# Mutating a nanobody against lipopolysaccharide heptosyltransferase I

Target, lipopolysaccharide heptosyltransferase I from Neisseriaceae (possibly a single domain): MLSEATPIIRTIKIPPGFTPPENNYPHYRLLPVQTETGRFYCLFFYVTSKDFLILEPKIKRHLAIGKLAEFLKTATYTVYETVYE

Starting nanobody: QVQLVETGGGLVQAGGSLRLSCAASGNIFSKLNLGWFRQAPGKQRELVAAIFTSGSIYYADSVKGRFTISRDNTKGSVYLQMNSLKPEDTAVYYCAATYRSSEYEISLYWGRGTQVTVSS

A model of the two together, with the target as the first chain:
Amino acid sequence: MLSEATPIIRTIKIPPGFTPPENNYPHYRLLPVQTETGRFYCLFFYVTSKDFLILEPKIKRHLAIGKLAEFLKTATYTVYETVYE
Amino acid sequence: QVQLVETGGGLVQAGGSLRLSCAASGNIFSKLNLGWFRQAPGKQRELVAAIFTSGSIYYADSVKGRFTISRDNTKGSVYLQMNSLKPEDTAVYYCAATYRSSEYEISLYWGRGTQVTVSS
């Protein structure tokens, strides 16, 4: 339950060389976030290359896939995954 | 820094209306991509509506035609007008913002939420 969540500030660093595609909008994107305890992802929703929101700032890949399966019950949007190097 | 505070939630009968407000502090309001999310008990949080700096607007299919998102850059506020409410709209509603401060840096801000309960 998020009833006592205070304003949450998260800063996400985008890997060098990332550019959003020219088409296939809206879409979801999993962007890697490497931490000392493992690889996590930031889940984005892009309506255009400039119009986006973060849906989950730090989520394990398998959990993100489960969430996307639910979202895609009502939409047929492309899912991209940026590969972390 | 941005702080988001939601107001306007409450109890309403099915078919009724509510207007949610989210006041954003700080001087970068016009640069925020803004969204309303909701989460019902035992369910995943879902994006309901968004309004972007470009002026683009997004609605989830479940609320199209019933909900309207808008913003007032002068007051630094974003609104969600909810009409024709149904019991399945019952949830905690959250205001959220995404801010791109540079090519490589994106910030997320998230409010505390406001409860909306729709009784049949």

The site is built mainly from strands. One target strand, Ile9 to Lys13, lies alongside the binder's CDR3, which forms backbone hydrogen bonds with target Ile8, Arg10, Ile12 and Ile14. Another, Asp51 to Glu56, presents a hydrophobic run of Phe52, Leu53, Ile54 and Leu55 to the binder's loops and framework. Binder Ser54 and Ser56 hydrogen-bond to target Asp51, while binder Gln44 rests against helical target residues Lys67 and Glu70.

Residues are numbered sequentially along each chain, with no antibody scheme, and both chains have a Phe52. Mutations are always in the binder, and each mutant is compared with the incumbent, the best design so far. All structures and binding outcomes here are computational estimates, and none has been measured.

## 1. Leu34→Asp

Leu34→Asp is predicted to leave the stability of the complex about the same. This CDR1 residue only grazes target Leu53, as either leucine or aspartate, so there is probably little packing to lose. A salt bridge appears elsewhere, between binder Glu105 and target Lys13, with no net benefit. The starting design remains the incumbent.

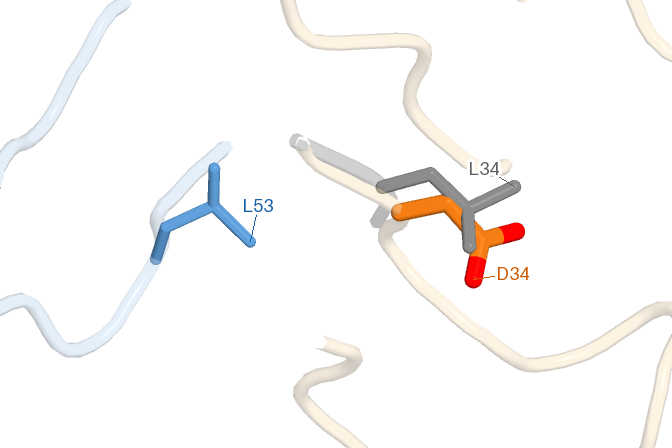
Leu34→Asp beside target Leu53, with the old side chain in gray, the new one in orange and the target in blue. Each close-up shows one of several predicted models, with close polar atoms joined by dashes; some don't hold up in repeat predictions, and the text doesn't count them.

## 2. Leu34→Glu + Thr98→Val

Together, Leu34→Glu + Thr98→Val are predicted to stabilize the complex. Glu34 stays marginal to target Leu53. In CDR3, Thr98 sat against target Phe52, Leu53 and Ile54 and hydrogen-bonded to the Ile54 backbone. Valine gives up that bond but keeps the packing.

Replacing a hydroxyl with a methyl plausibly suits these greasy neighbors, although neither mutation is tested alone. The gain comes despite losses elsewhere, including the backbone bond from binder Trp110 to target Ile8. This mutant becomes the incumbent.

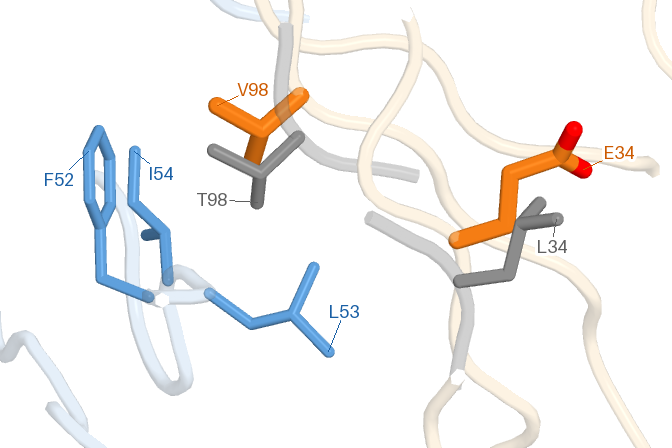
Thr98→Val and Leu34→Glu with target Phe52, Leu53 and Ile54.

## 3. Tyr104→Glu

Predicted stability hardly moves with Tyr104→Glu. The CDR3 tyrosine leaned on target Pro16, and glutamate loses that contact while retaining the backbone hydrogen bond to target Ile14. The main chain seems to matter more here than the ring. The mutation is not kept.

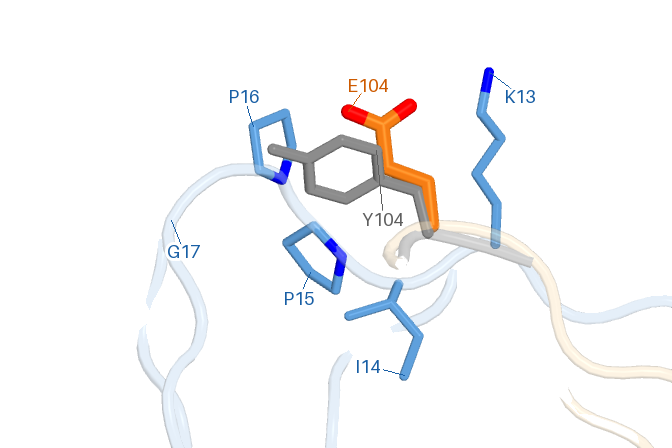
Tyr104→Glu next to target Lys13 through Gly17.

## 4. Ser56→Phe + Val98→Met + Tyr104→Val

The combination Ser56→Phe + Val98→Met + Tyr104→Val is predicted to destabilize the complex. Phe56 trades the serine's hydrogen bond to target Asp51 for packing against target Val47. Met98 still meets target Leu53 and Ile54 but no longer Phe52. Val104 holds the backbone bond to target Ile14 and lets go of Pro16.

Binder Arg45 also loses its bond to the target Leu55 backbone. Since mutant 3 tolerated losing the Pro16 contact, positions 56 and 98 are the likelier causes. The incumbent stands.

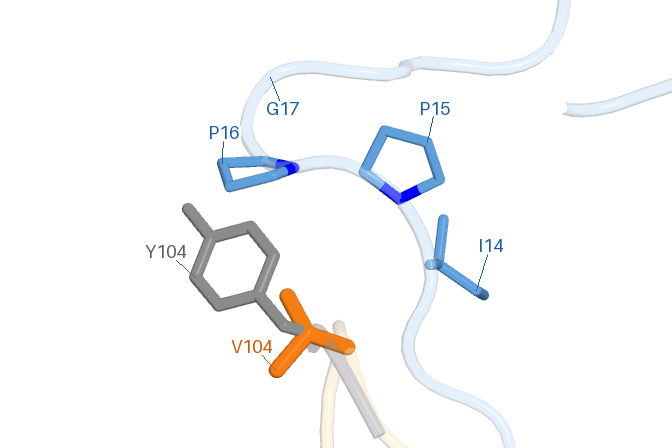
Tyr104→Val with target Ile14, Pro15, Pro16 and Gly17.

## 5. Phe52→Leu + Tyr104→Arg

Phe52→Leu + Tyr104→Arg is predicted to destabilize the complex sharply. In CDR2, the binder's Phe52 lay against target Val47, Asp51 and Phe52. Leucine keeps the first two and touches target Leu53, but loses the contact between the rings. Binder Ser56 also loses its bond to target Asp51.

Arg104 preserves the backbone bond and packs against target Ile14 and Pro16, so suspicion falls more on the leucine. Both mutations are dropped.

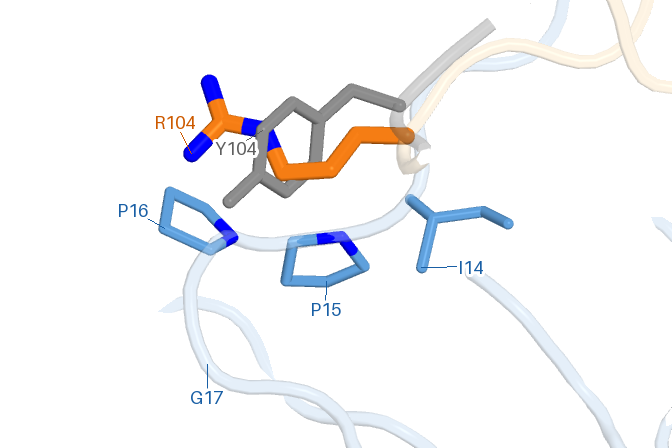
Tyr104→Arg alongside target Ile14 through Gly17.

## 6. Arg100→Pro

With Arg100→Pro, the complex is predicted to be about as stable as before. The CDR3 arginine packed against target Phe52, which proline only brushes, and binder Asn33 picks up a hydrogen bond to the target Lys50 backbone. The arginine's contact appears dispensable, but there is no gain and the incumbent is unchanged.

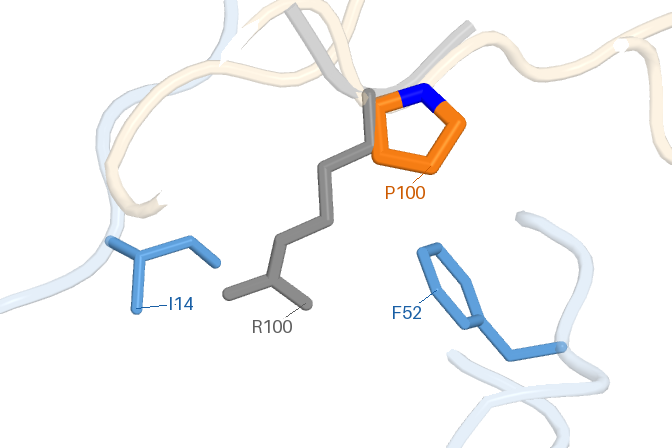
Arg100→Pro near target Ile14 and Phe52.

## 7. Ser54→Arg

Ser54→Arg is predicted to destabilize the complex. The serine hydrogen-bonded to target Asp51. An arginine might seem a natural partner for that acid, but from this CDR2 position it lies against target Lys50 instead. Repulsion between the positive charges is a likely cause, perhaps compounded by the lost bond. Ser54 stays.

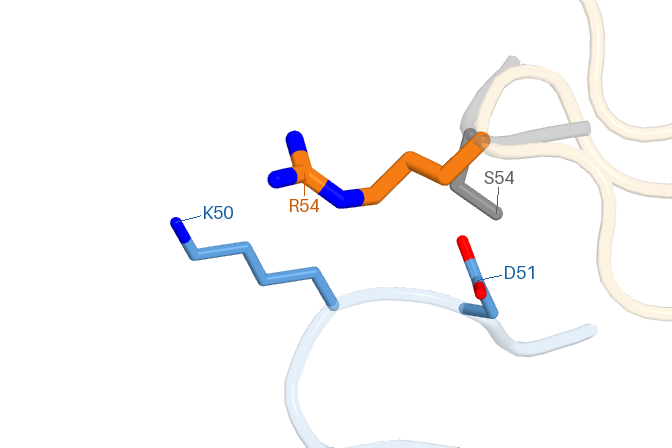
Ser54→Arg with target Lys50 and Asp51.

## 8. Glu34→Ile + Gly35→Arg + Val98→Lys

Glu34→Ile + Gly35→Arg + Val98→Lys is predicted to destabilize the complex severely. No reliable binding arrangement emerges, so the new contacts are unknown. In the incumbent, positions 34 and 35 skim target Leu53, and Val98 sits on the hydrophobic strand. Long, charged side chains at 35 and 98 could crowd that surface and be costly to bury, but their effects cannot be separated. The mutant is discarded.

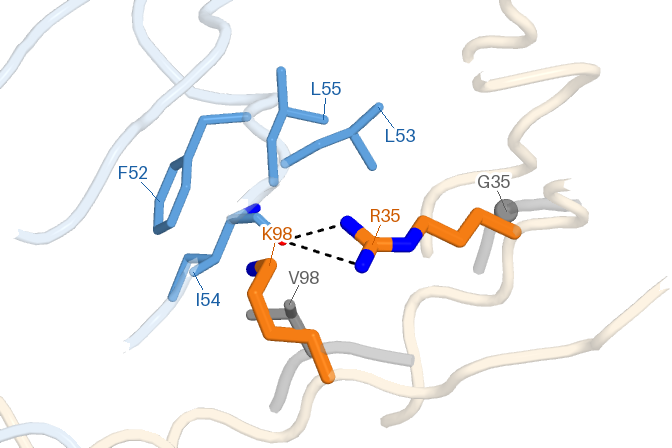
Val98→Lys and Gly35→Arg with target Phe52, Leu53, Ile54 and Leu55.

## 9. Ser54→Asn + Arg100→Gly

A large destabilization is predicted for Ser54→Asn + Arg100→Gly. The original residues touched target Asp51 and Phe52, respectively, but the mutant cannot be placed on the target with confidence. Proline was tolerated at 100, so the loss of arginine alone is an unlikely explanation. Glycine might make CDR3 too flexible, though no contacts are available to check this. The incumbent is retained.

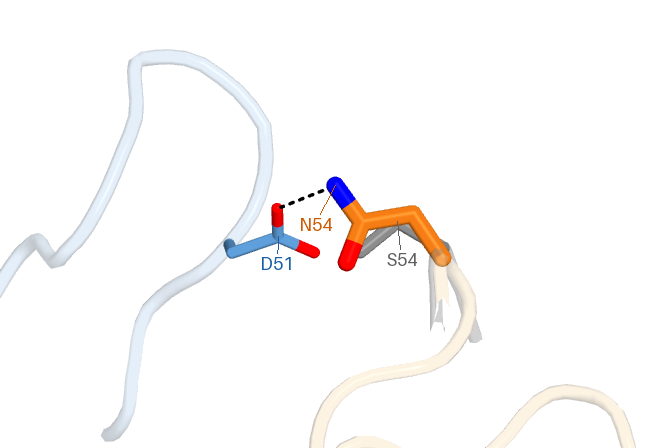
Ser54→Asn beside target Asp51.

## 10. Tyr104→Arg + Leu108→Glu

Tyr104→Arg + Leu108→Glu is predicted to have little effect on stability. Arg104 reproduces the tyrosine's backbone bond to target Ile14 and its contact with Pro16. Glu108, like leucine, bonds to the target Arg10 backbone and packs against Ile54 and Pro57.

Backbone pairing can accommodate different side chains, which may explain the tolerance. The result also points further toward Leu52 as the problem in mutant 5. Neither mutation is adopted.

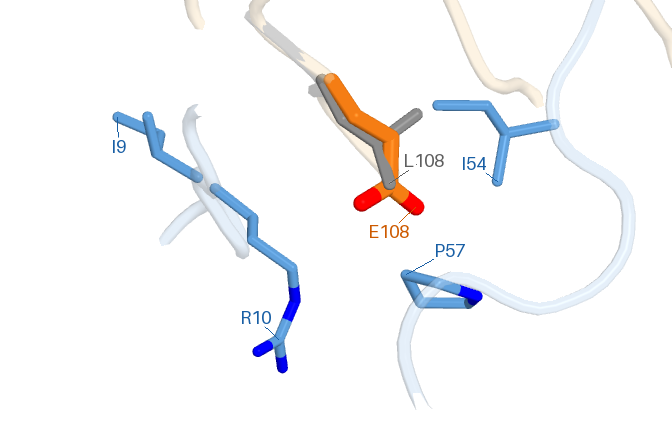
Leu108→Glu among target Ile9, Arg10, Ile54 and Pro57.

## 11. Glu34→Leu + Ser56→Arg + Leu108→Asn

Glu34→Leu + Ser56→Arg + Leu108→Asn is predicted to stabilize the complex. Position 34 returns to its starting residue, still at the fringe of target Leu53. Arg56 replaces the serine's hydrogen bond with a salt bridge to target Asp51 and packs against Thr48 and Asp51. Asn108 keeps contact with target Ile54, but loses Pro57 and the backbone bond to Arg10 in this model. Binder Phe37 and Phe52 both gain contact with target Leu53.

The salt bridge is an attractive explanation, since arginine reaches the acid from 56 as it did not from 54, but it is not isolated from the other changes. All three mutations pass into the new incumbent.

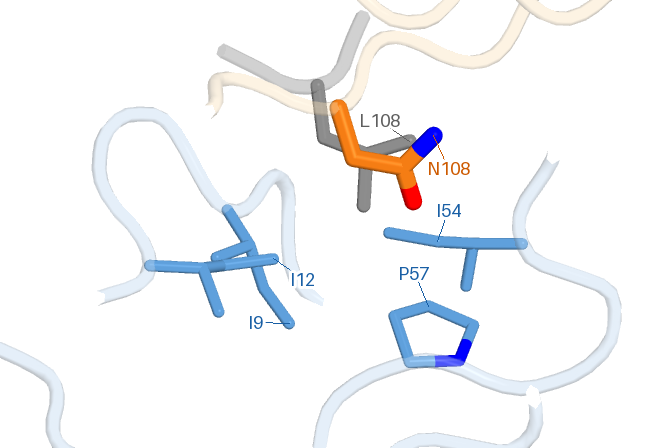
Leu108→Asn with target Ile9, Ile12, Ile54 and Pro57.

## 12. Phe52→Leu + Arg56→Ser + Ile106→Asp

The complex is predicted to be greatly destabilized by Phe52→Leu + Arg56→Ser + Ile106→Asp. The model finds no dependable way to seat this mutant. Binder Ile106 had bonded to the target Ile12 backbone and nestled among target Ile12, Ile14, Phe44 and Phe52, an unwelcoming setting for a carboxylate. The mutant also removes the arginine that paired with target Asp51 and repeats the suspect Leu52. Any of these could contribute, and none is carried forward.

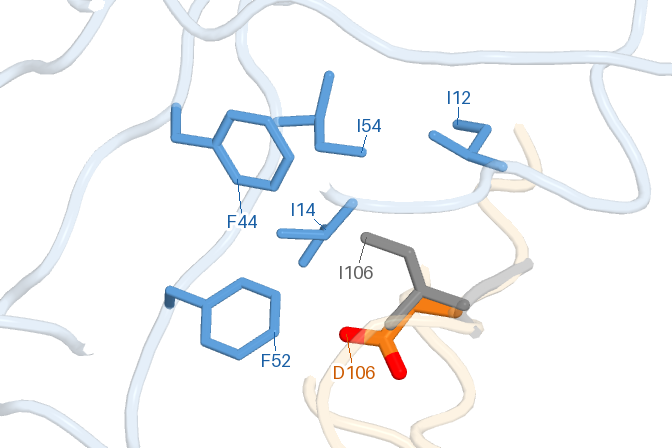
Ile106→Asp, laid onto the earlier design's pose, among target Ile12, Ile14, Phe44, Phe52 and Ile54.

## 13. Ser54→Gly

Ser54→Gly makes no appreciable difference to predicted stability. The hydrogen bond to target Asp51 disappears, and glycine makes no consistent target contact. With binder Arg56 still bridging to that acid, the serine's bond seems expendable. This favors charge repulsion as the explanation for mutant 7, although that mutant lacked Arg56. The incumbent keeps its serine.

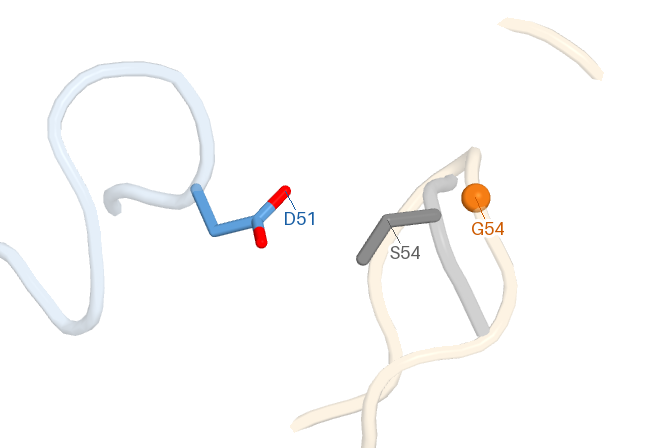
Ser54→Gly near target Asp51.

## 14. Phe52→Leu + Val98→Met

For Phe52→Leu + Val98→Met, the prediction is a strong destabilization. Leucine contacts target Val47, Asp51 and Leu53 but again misses target Phe52. Methionine touches the same hydrophobic run as valine did. In the framework, Phe37 loses target Leu53, and Gln44 loses target Glu70 and Phe71.

Both substitutions preserve hydrophobicity, so shape may be at fault. Each has appeared in a destabilized mutant before, and the blame cannot be divided. The incumbent holds.

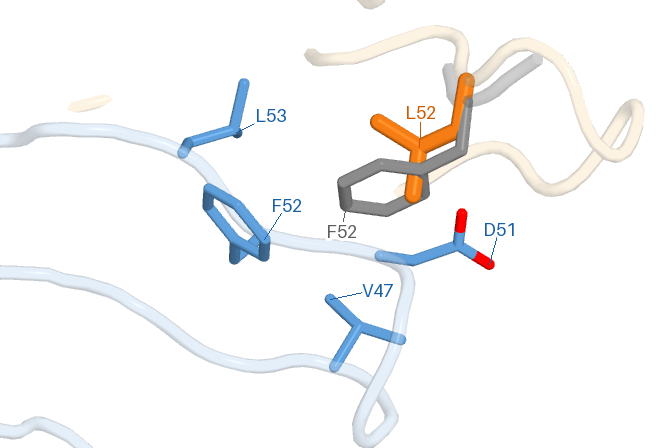
Phe52→Leu against target Val47, Asp51, Phe52 and Leu53.

## 15. Ser54→Asn

On its own, Ser54→Asn is predicted to neither stabilize nor destabilize the complex noticeably. Asparagine takes over the hydrogen bond to target Asp51 without adding a charge near Lys50. This suggests that Gly100, or the pairing of the two mutations, caused the loss in mutant 9, though the incumbent has since changed. Asn54 is not kept.

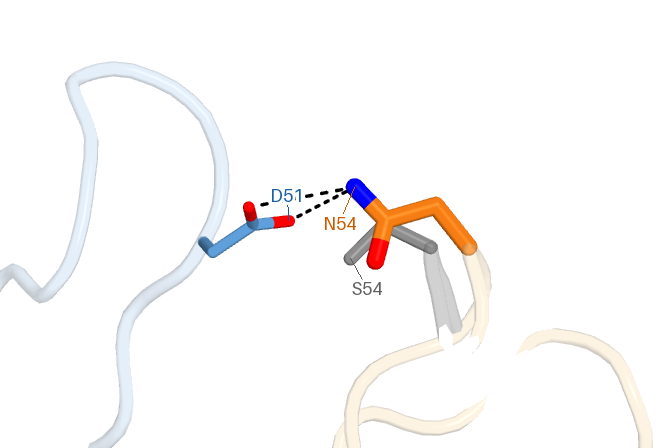
Ser54→Asn with target Asp51.

## 16. Phe52→Ile + Asn108→Ala

Phe52→Ile + Asn108→Ala is predicted to destabilize the complex. Isoleucine retains target Val47 and Asp51 but reaches neither Phe52 nor Leu53. Alanine only skims target Ile8, Ile9, Ile12 and Ile54, whereas asparagine packed against Ile54.

Target Asp51 also loses its hydrogen bond from binder Ser54 and its salt bridge with binder Arg56. New bonds from binder Arg100 and Trp110 to the target backbone apparently do not compensate. Both mutations are set aside.

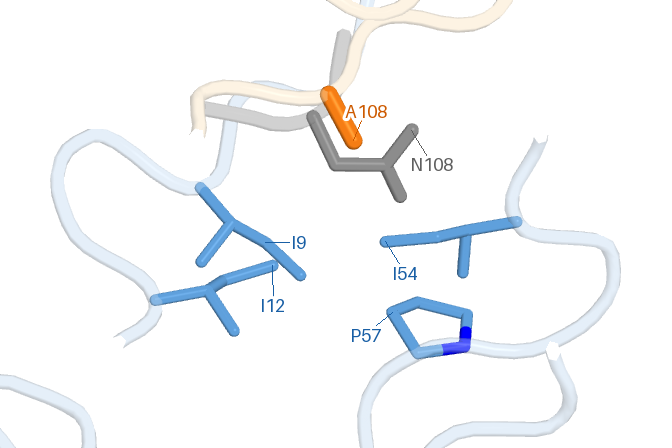
Asn108→Ala with target Ile9, Ile12, Ile54 and Pro57.

## 17. Phe52→Gly + Arg100→Met

Predicted stability is roughly unchanged by Phe52→Gly + Arg100→Met. Glycine abandons the ring's packing and merely brushes target Asp51, and the salt bridge from binder Arg56 is lost. Met100 packs against target Phe52 as arginine did. Binder Asn33 gains contact with target Asp51 and a bond to the Lys50 backbone.

The contacts do not explain why glycine is tolerated when the leucine and isoleucine mutants fare poorly. Met100 may compensate, but the ring at 52 cannot be called essential. The incumbent stays.

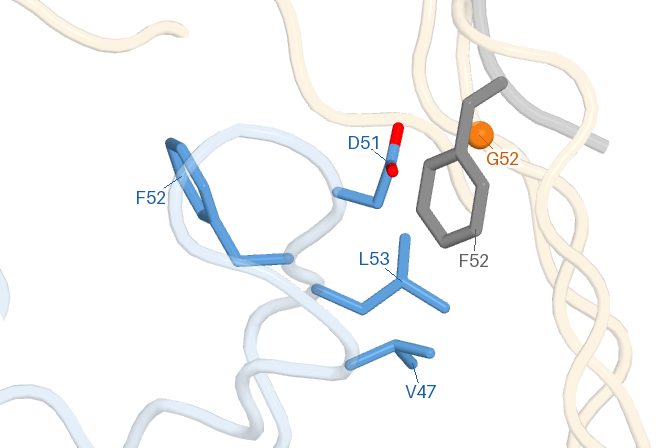
Phe52→Gly with target Val47, Asp51, Phe52 and Leu53.

## 18. Ser107→Glu

Ser107→Glu is predicted to stabilize the complex. This CDR3 serine lightly touched target Arg10 and Thr11, and glutamate makes similarly faint contact with those and Ile9. Nearby, binder Glu105 forms a salt bridge with target Lys13. Binder Asn33 gains a bond to the target Lys50 backbone, while Gln44 shifts its contacts along the helix.

Extra negative charge may suit a strand bearing Arg10 and Lys13. However, Glu107 forms no salt bridge itself, and the Glu105 bridge brought no gain in mutant 1, so the mechanism is uncertain. The mutant becomes the incumbent.

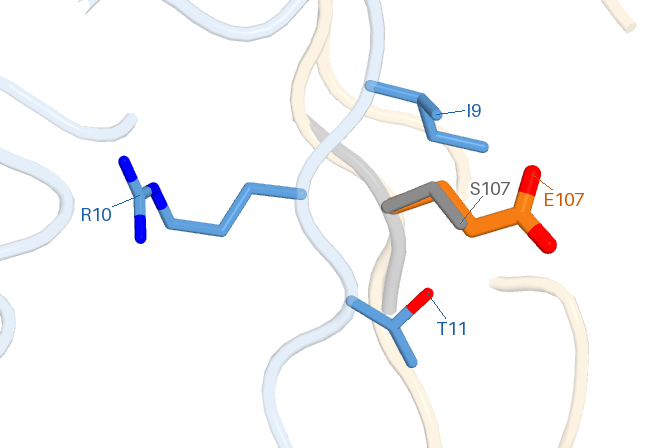
Ser107→Glu alongside target Ile9, Arg10 and Thr11.

## The best design

Mutant 18 is the best overall: QVQLVETGGGLVQAGGSLRLSCAASGNIFSKLNLGWFRQAPGKQRELVAAIFTSGRIYYADSVKGRFTISRDNTKGSVYLQMNSLKPEDTAVYYCAAVYRSSEYEIENYWGRGTQVTVSS

It differs from the start by Ser56→Arg + Thr98→Val + Ser107→Glu + Leu108→Asn and is predicted to form a far more stable complex. Its interface is modelled with confidence, and Asn108 now makes the backbone bond to target Arg10.

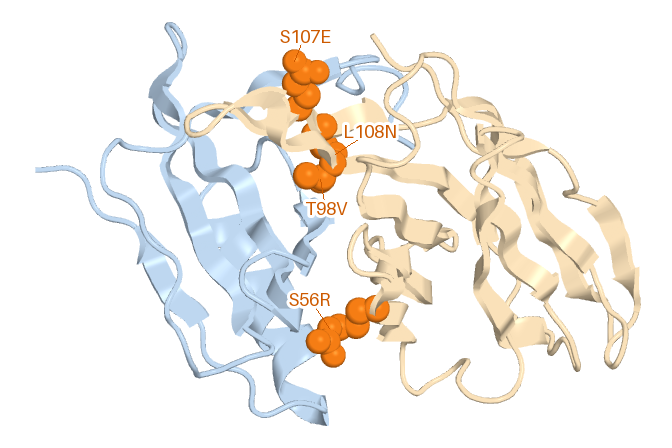
The whole final complex, with the target in pale blue, the binder in pale orange and side chains that differ from the start as orange spheres.

## What this target wants

The predictions favor a CDR3 whose residues 104, 106 and 108 pair with the backbone of target Ile14, Ile12 and Arg10. Side chains can vary at 104 and 108, whereas the hydrophobic surroundings of Ile106 argue for a nonpolar residue. Glutamate at 107, near the strand's basic residues, is the only mutation shown to improve predicted stability by itself.

Against target Phe52, Leu53 and Ile54, the models favor compact, nonpolar valine at binder 98, with framework Phe37 covering target Leu53 and Leu55 and Arg45 bridging to Glu56. Around target Asp51, they favor arginine at binder 56 and a small or neutral polar residue at 54. Phenylalanine is the best-supported choice at binder 52, although glycine is tolerated alongside Met100. Position 34 accepts leucine or an acid.

The clearest thing to avoid is arginine at binder 54, next to target Lys50. Leucine or isoleucine at 52, methionine or lysine at 98, arginine at 35, phenylalanine at 56, glycine at 100, aspartate at 106 and alanine at 108 also warrant caution. Each appears only in mutants predicted to be less stable, though always in company with other mutations.